Client: The target is an antibiotic biosynthesis monooxygenase from Labrenzia sp. OB1, or possibly one domain of it: MPSSLFIFAEIKPKPEHFKDAQKAIIGILDQTRAESGCRSFKLFEAPDQDTLYLFEEWQDQDALDQHHAQPYTSAVFKAYEGWLAQPPHILPLHGVK

The starting binder is this antibody Fv: VH: QVQLQQSGPELVRPGASVKMSCKASGYPFPFTAMHWVKQRPGQALEWIGMIIPINDQTTLNQKFRGKATLNVDKSSNTAYMQLSSLTSEDSAVYYCARGLISLKYWGQGTTLTVSS VL: DIQMTQSPASLSASVGETVTITCRASENIDNYLTWYQQKQGKSPQLLVYNADKLAEGVPSRFSGSGSGTQFSLKINSLQPEDFGGYFCQHYYSYPWTFGGGTKLEVK

Modelled complex:
Amino acid sequence: MPSSLFIFAEIKPKPEHFKDAQKAIIGILDQTRAESGCRSFKLFEAPDQDTLYLFEEWQDQDALDQHHAQPYTSAVFKAYEGWLAQPPHILPLHGVK
Amino acid sequence: QVQLQQSGPELVRPGASVKMSCKASGYPFPFTAMHWVKQRPGQALEWIGMIIPINDQTTLNQKFRGKATLNVDKSSNTAYMQLSSLTSEDSAVYYCARGLISLKYWGQGTTLTVSS
Amino acid sequence: DIQMTQSPASLSASVGETVTITCRASENIDNYLTWYQQKQGKSPQLLVYNADKLAEGVPSRFSGSGSGTQFSLKINSLQPEDFGGYFCQHYYSYPWTFGGGTKLEVK
């Protein structure tokens, strides 16, 4: 597919909430990957467990909009209001080859 | 349903500043970029810049550096654009629009008139 | 900045005709190209994204094509509601830029 929407997200939880933030995203992985417009949704952590990273690939903007509208996605974002040391950093990307 | 409601028309003098608003509803406001676009008759539309509300992540067209400042208020789901040092060249319709790539949803536009 | 050169600037046509509007990018933008329609006094409306993907709710008489530097919007069998403004926009890199627009008028 030549035209995907790629998202890289950097998530920095407060130290006491790192596992909470991690569990919240783990809890939506299956549902997210099952969305018809989701091509990839991968969670990573830094080796020192201070940062979570998401690499996402969506069919298009409508697919991402539908994901953000899901109750399970909204629940994660609401929980994150109290758990993050800083707001997430979001980087839209173009594919190279 | 996604809606973008912009503030009303502005009539201002040269040299002043103006702040216009774009209130969003119907989507998770923090996670999708809000863009601002300038339209003058007889000229191509101009992209001013965008802001992603979750972290105030801003990208501004270099042409509008020093002219436009983008802000958000996440508690009211409202994006703001301030234009400074106004001249007649700033008279235009200004739109907000949302998206990370395609701009499917647009506000109704705010008409700015700068006259002496 | 990537320049978008749109042609024609104005076009007269009758209901039922087929018309084509073109955009040329000054650099390769792959397929990162959108088409918008704008009626007089109204906000733009998305027609096509990713060069050839029809937005939801847009009639199938609209189609986009092209990649790289050359792009077209085709409107088959014009309807009365199709008269108005059309413009392209790339989102390959910042700043995003727009074509100069095409005014489609009834003959």

Where does it sit?

Consultant: It spans the target's helical residues from Q61 to F77, strands carrying L5, I7, H89 and I90, and loops near both termini. The heavy chain covers the helices and strands, while the light chain meets S3, D60 and H94. Every structure and outcome we discuss is computed, and none is measured.

Binder residues carry H: or L: for heavy or light chain, numbered sequentially along each. Residues without a prefix belong to the target. Each design is compared with the parent sequence, meaning the best so far.

Client: What does H:I54S/L:N50S do?

Consultant: It is predicted to bind far worse, so the parent sequence stays. H:I54 in CDR-H2 lies against P88 and I90, and L:N50 in CDR-L2 against S3. The variant has no reliable placement on the target. Small, polar serine probably gives up hydrophobic contact at H:54, though either substitution could be responsible.

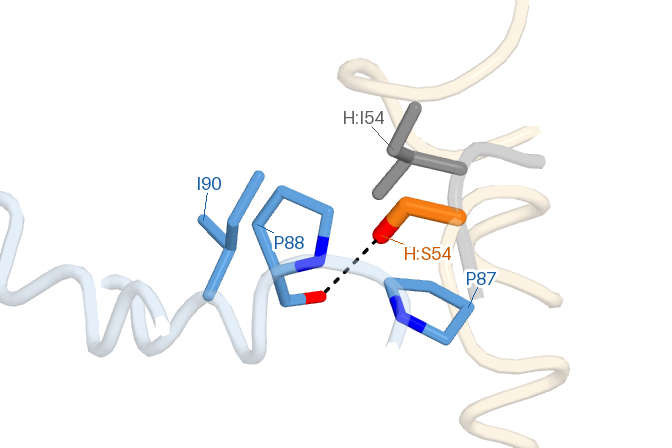
H:I54S near P87, P88 and I90, with the old side chain gray, the new one orange and target residues blue. The close-ups each come from a single predicted structure, whose polar contacts are dashed; a bond that most other predictions lack is treated as absent in the text.

Client: And H:T32D/L:Y32E?

Consultant: This pair is predicted to be strongly deleterious and is dropped. H:T32 in CDR-H1 only grazes Q61, D65 and H68, while L:Y32 in CDR-L1 rests on H94. No dependable complex emerges. An aspartate near D65 may be repelled, and glutamate cannot reproduce the tyrosine's flat ring.

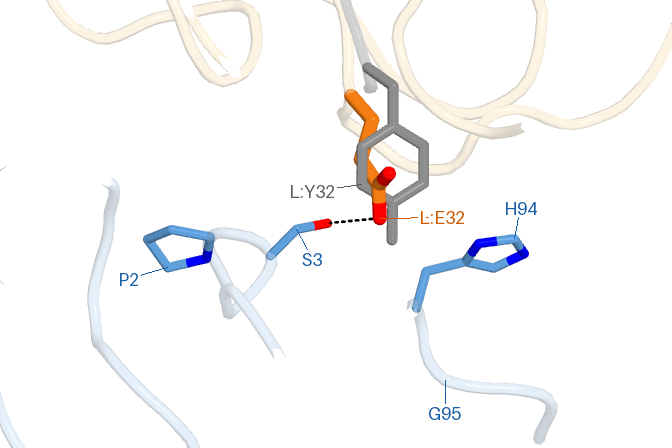
L:Y32E with P2, S3, H94 and G95.

Client: How does H:P30I/H:L100Y fare?

Consultant: It is superior by the score and becomes the parent sequence. H:L100 in CDR-H3 offers a backbone hydrogen bond to Q61. Tyrosine keeps that bond and adds packing against L5, I7, L64 and P92, and neighboring H:I101 gains contact with D60. Neither residue at H:30 steadily touches the target here. A large ring covering a hydrophobic patch is the likelier explanation, although it is not isolated.

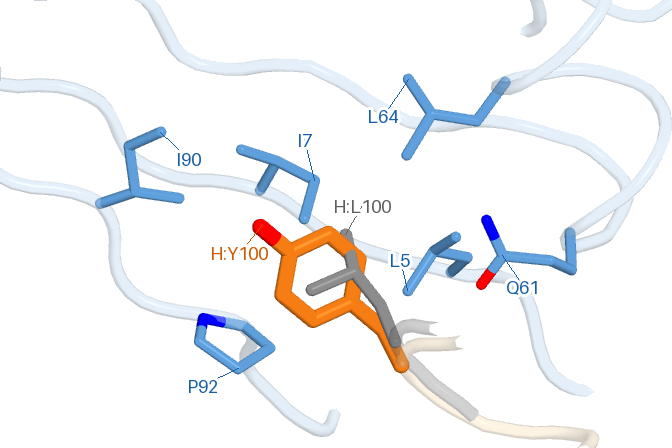
H:L100Y among L5, I7, Q61, L64, I90 and P92.

Client: What about H:T32S/H:R98I?

Consultant: Predicted binding is worse, and neither is kept. H:R98, at the base of CDR-H3, forms a salt bridge with D65 that isoleucine cannot make. Serine loses the faint contacts of H:T32, and H:I101 leaves D60. The missing charge pair is plausibly the main cost.

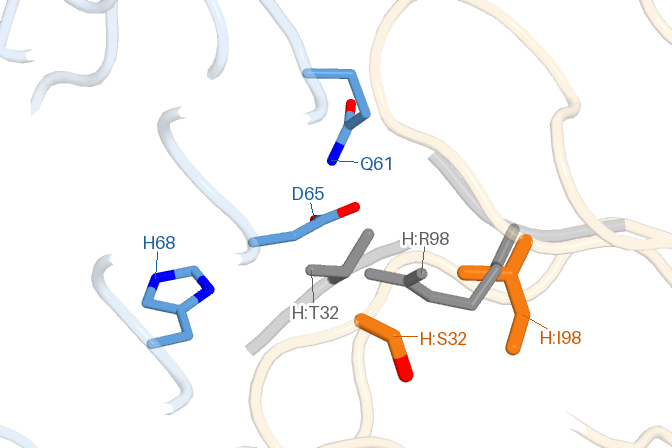
H:T32S/H:R98I with Q61, D65 and H68.

Client: What happens with H:N55F/H:G99K?

Consultant: The design is far inferior by the score and is set aside. H:N55 touches P87 and hydrogen-bonds to the backbone of P88, while H:G99 just brushes Q61. The variant's position is uncertain. Phenylalanine's side chain cannot supply that bond, and lysine may crowd CDR-H3 where glycine takes almost no room.

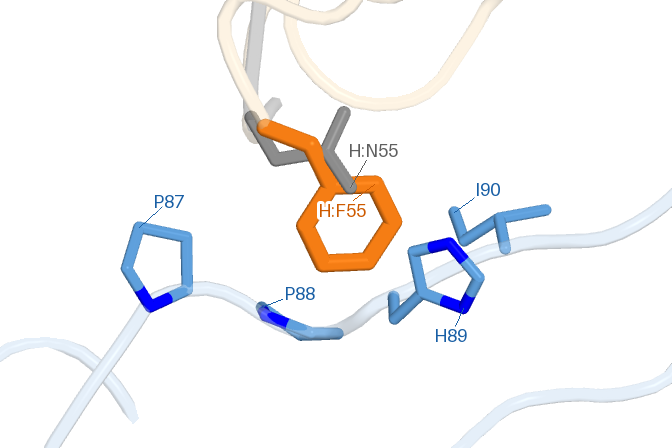
H:N55F, laid onto the earlier design's pose, with P87, P88, H89 and I90.

Client: And H:I54L/L:Y91S?

Consultant: This is predicted to be deleterious, leaving the parent sequence unchanged. Leucine meets P88 and I90 just as isoleucine does. In CDR-L3, the backbone hydrogen bond from L:Y91 to H94 disappears, and H:I101 loses D60. Serine has the same backbone atoms, so the tyrosine ring may help hold that loop in position.

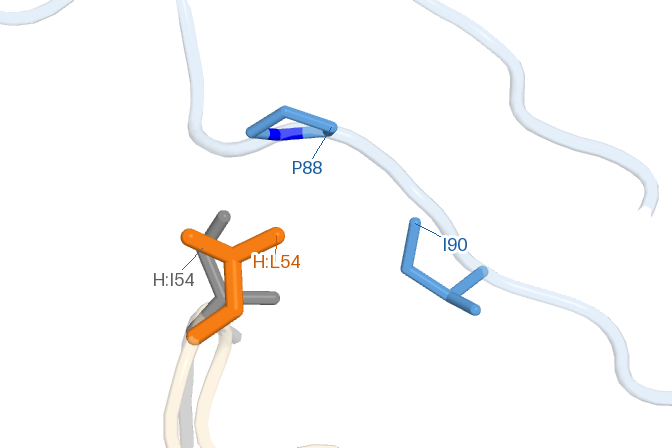
H:I54L beside P88 and I90.

Client: How about H:N55A/H:Y100G?

Consultant: It is predicted to bind much worse and is discarded. No convincing pose is found. Alanine lacks the amide that bonds to the P88 backbone, and glycine removes the whole ring from L5, I7, L64 and P92. Either loss could account for the result.

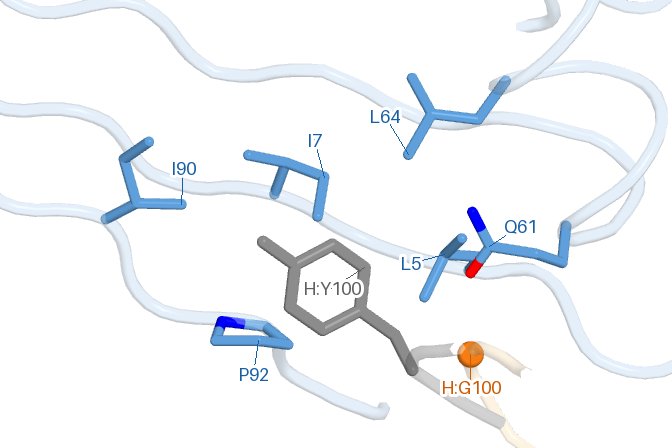
H:Y100G with L5, I7, Q61, L64, I90 and P92.

Client: What comes of H:Q57E/L:N31D?

Consultant: The pair is predicted to be beneficial, and both are carried forward. H:Q57 in CDR-H2 lies on H89 and bonds to the backbone of I90; glutamate instead hydrogen-bonds to H89. L:D31 keeps asparagine's bond to S3, while H:I101 loses contact with D60. Carboxylates are strong hydrogen-bond acceptors, which may suit histidine and serine partners, but the two contributions cannot be separated.

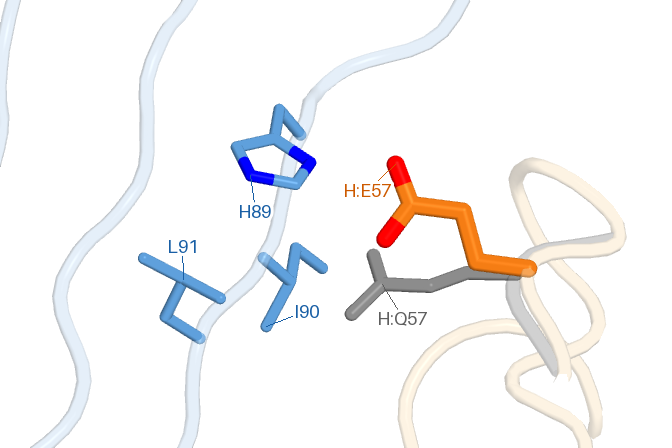
H:Q57E with H89, I90 and L91.

Client: What does H:I54L/H:E57Y give?

Consultant: A design that is inferior by the score, so the parent sequence stands. Leucine adds F77 to its contacts with P88 and I90. Tyrosine trades glutamate's hydrogen bond for packing on H89 and L91, and H:N55 picks up a bond to H89. The extra contacts do not pay off, perhaps because H89 prefers a carboxylate partner.

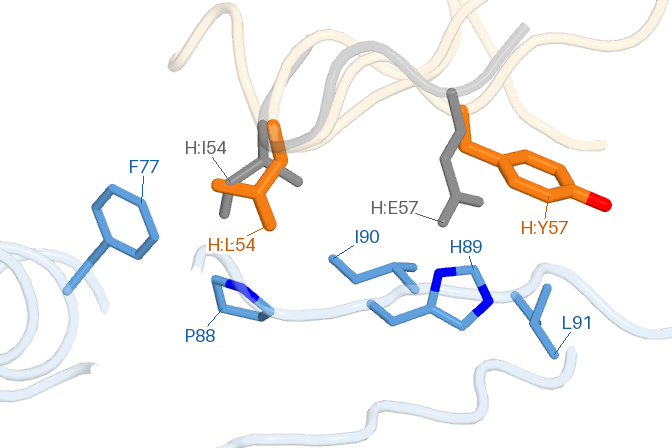
H:I54L/H:E57Y with F77, P88, H89, I90 and L91.

Client: And H:E57L/L:Y32H?

Consultant: These are predicted to weaken binding and are not retained. Leucine loses the H89 bond and only skims I90 and L91. In the parent sequence, L:Y32 touches S3 and H94 and bonds to the G95 backbone; the shorter histidine keeps only H94. H:F31 gains I90, but H:I30 loses its contact with F77 and H:N55 its bond to P88. The lost hydrogen bonds may together explain the decline.

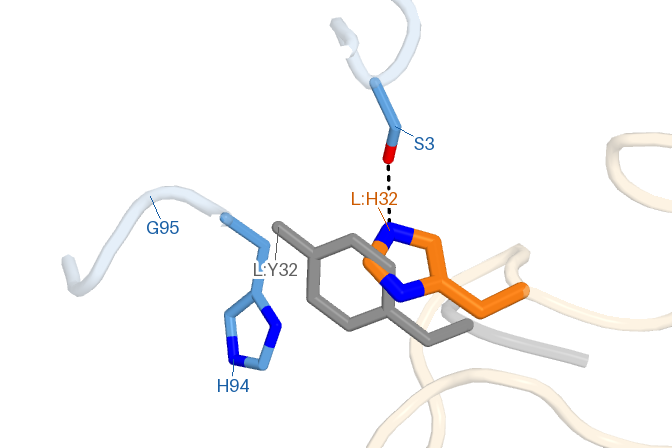
L:Y32H with S3, H94 and G95.

Client: How does H:I54L/H:N55R compare?

Consultant: It is far inferior by the score and is dropped. Leucine adds contact with P87. Arginine replaces asparagine's bond to the P88 backbone with one to the P87 backbone, and lies along P87, P88 and H89. The contacts alone do not explain so large a fall, though a long, charged side chain may fit poorly where a compact amide serves.

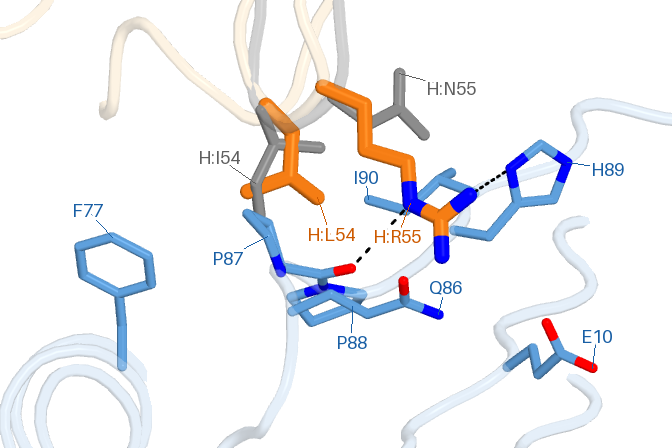
H:I54L/H:N55R with the main nearby target residues F77, P87, P88, H89 and I90.

Client: What about H:I101T/H:S102F?

Consultant: This design is predicted to bind better and becomes the parent sequence. In CDR-H3, threonine preserves isoleucine's contact with L5 and restores a backbone hydrogen bond to Q61 seen in the starting design. H:S102 hardly reaches Q61, whereas phenylalanine lies against Q61 and D62. H:I54 loses I90. The gain could come from a better seated loop, the ring, or both.

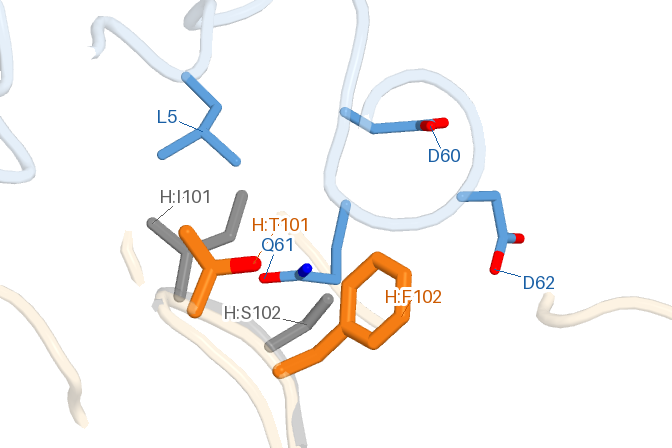
H:I101T/H:S102F with L5, D60, Q61 and D62.

Client: What is the effect of H:P28N/H:F102I?

Consultant: It is predicted to be deleterious, so neither is adopted. H:P28 in CDR-H1 rests on H68, and asparagine makes no lasting contact. Isoleucine keeps Q61 but not D62, while H:Y100 exchanges L5 for I90. Losing proline's rigidity, or placing a branched side chain at H:102, may unsettle the loops.

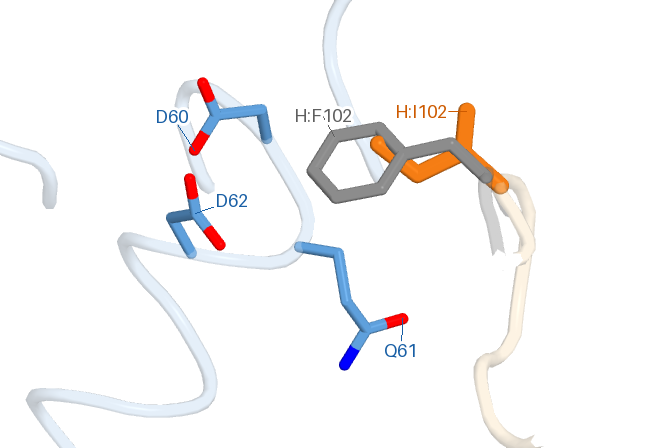
H:F102I with D60, Q61 and D62.

Client: And H:D56G/H:F102N?

Consultant: By the score it is superior, and it is the new parent sequence. Neither residue at H:56 in CDR-H2 steadily contacts the target, and asparagine at H:102 only grazes Q61, giving up the ring's packing. L:D31 gains a bond to the S3 backbone, while H:P28 loses H68. These contacts do not readily explain the improvement. Glycine may ease the CDR-H2 turn, and the ring at H:102 appears dispensable.

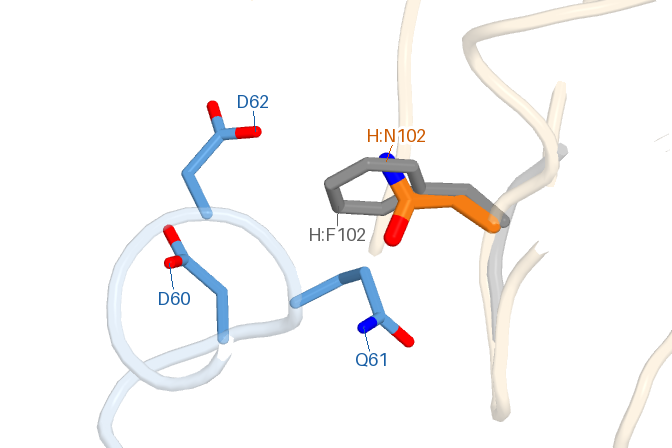
H:F102N with D60, Q61 and D62.

Client: How does H:F31I/H:Y100F turn out?

Consultant: It is predicted to bind worse, and the parent sequence stays. H:F31 in CDR-H1 covers H68, T73 and F77, but the smaller isoleucine misses T73. Phenylalanine at H:100 retains all of tyrosine's contacts, and H:P28 regains H68. That points toward H:31 as the cost, though the missing hydroxyl at H:100 may also matter.

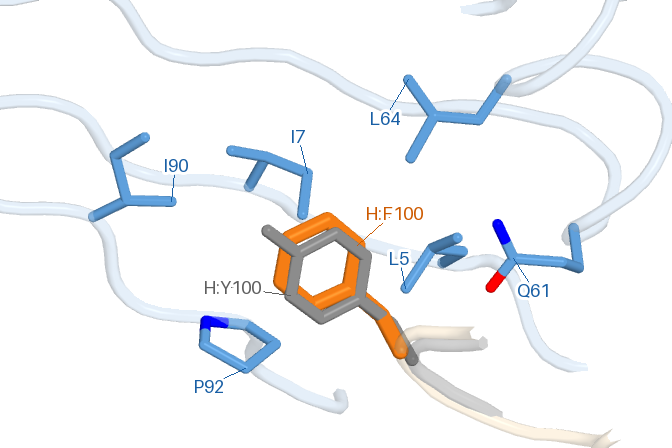
H:Y100F among L5, I7, Q61, L64, I90 and P92.

Client: What of H:F31E/H:R98Q?

Consultant: The pair is predicted to be severely deleterious and is discarded. The antibody has no trustworthy pose. Glutamate puts a charge where a ring meets H68, T73 and F77, and neutral glutamine cannot form the salt bridge to D65. Both probably hurt.

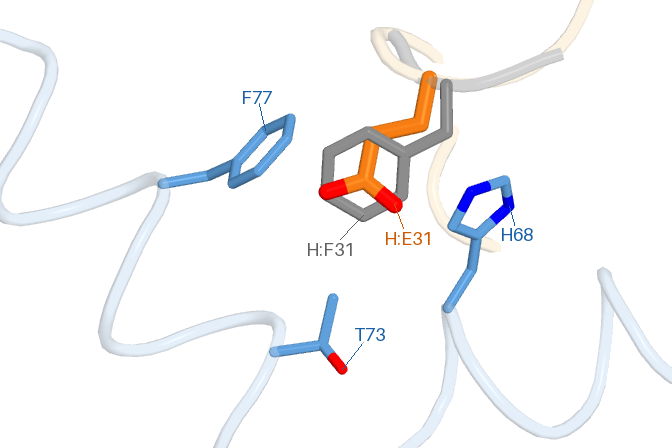
H:F31E, laid onto the earlier design's pose, with H68, T73 and F77.

Client: And H:I54L/H:T101G?

Consultant: Predicted binding is far worse, so neither is kept. Leucine holds P88 but swaps F77 for I90. Glycine loses threonine's contact with L5 and its backbone bond to Q61, which it now merely brushes. New contacts from H:P28 to H68 and H:E57 to H89 do not compensate. A looser CDR-H3 is a plausible cause, although leucine may contribute.

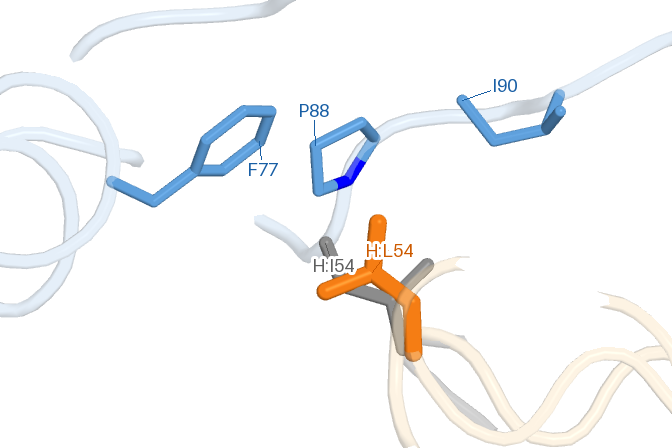
H:I54L with F77, P88 and I90.

Client: What does H:A33E/H:N102I do?

Consultant: It is much inferior by the score and is dropped. H:A33 in CDR-H1 has no regular target contact, and glutamate scarcely reaches P92. Isoleucine loses the light touch on Q61. H:T101 loses both L5 and its Q61 bond, and L:D30 leaves K97, despite added packing by H:P28, H:I54 and H:Y100. A charge near the hydrophobic patch, or branching at H:102, may displace CDR-H3.

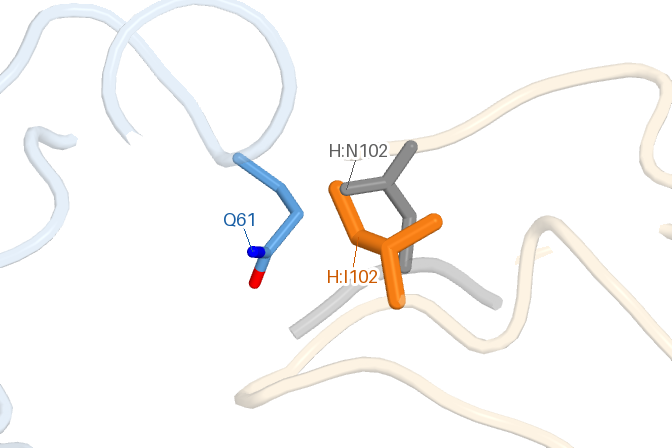
H:N102I beside Q61.

Client: Which design is best overall?

Consultant: The one produced by H:D56G/H:F102N. Relative to the start, it carries H:P30I/H:D56G/H:Q57E/H:L100Y/H:I101T/H:S102N/L:N31D. It is predicted to bind far better, with a confidently modelled interface.

Its sequence is: VH: QVQLQQSGPELVRPGASVKMSCKASGYPFIFTAMHWVKQRPGQALEWIGMIIPINGETTLNQKFRGKATLNVDKSSNTAYMQLSSLTSEDSAVYYCARGYTNLKYWGQGTTLTVSS VL: DIQMTQSPASLSASVGETVTITCRASENIDDYLTWYQQKQGKSPQLLVYNADKLAEGVPSRFSGSGSGTQFSLKINSLQPEDFGGYFCQHYYSYPWTFGGGTKLEVK

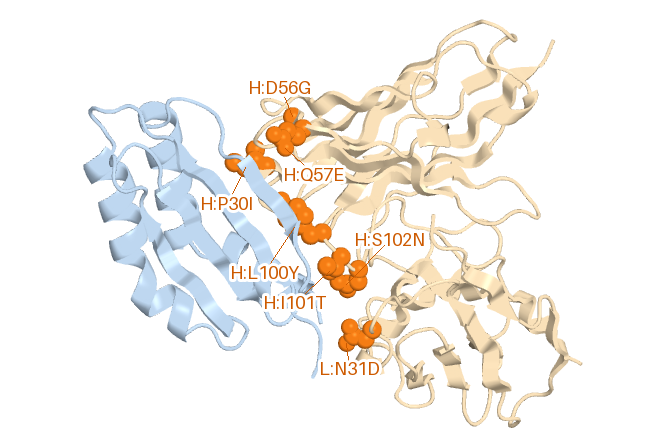
The whole final complex, with the target pale blue, the binder pale orange and side chains that differ from the start as orange spheres.

Client: So what does this target want from a binder?

Consultant: The predictions favor aromatic rings on its hydrophobic patches: H:Y100 over L5, I7, L64 and P92, and H:F31 over H68, T73 and F77. Isoleucines at H:30, H:52 and H:54 extend that cover across F77, P88 and I90. On the light chain, L:Y32 and L:Y92 flank H94, and tyrosine is also preferred at L:91.

Around those patches, they favor matched polar partners: H:R98 for D65, H:K104 for D62, H:E57 for H89, H:N55 for the P88 backbone and L:D31 for S3. The backbones of H:Y100 and H:T101 should stay within hydrogen-bonding reach of Q61.

They disfavor glycine at H:100 or H:101, acids at H:31, H:32, H:33 or L:32, isoleucine at H:102, and the tested replacements of H:I54, H:N55 and H:R98. Because every substitution comes paired with another, these preferences are inferences, firmest where several designs agree.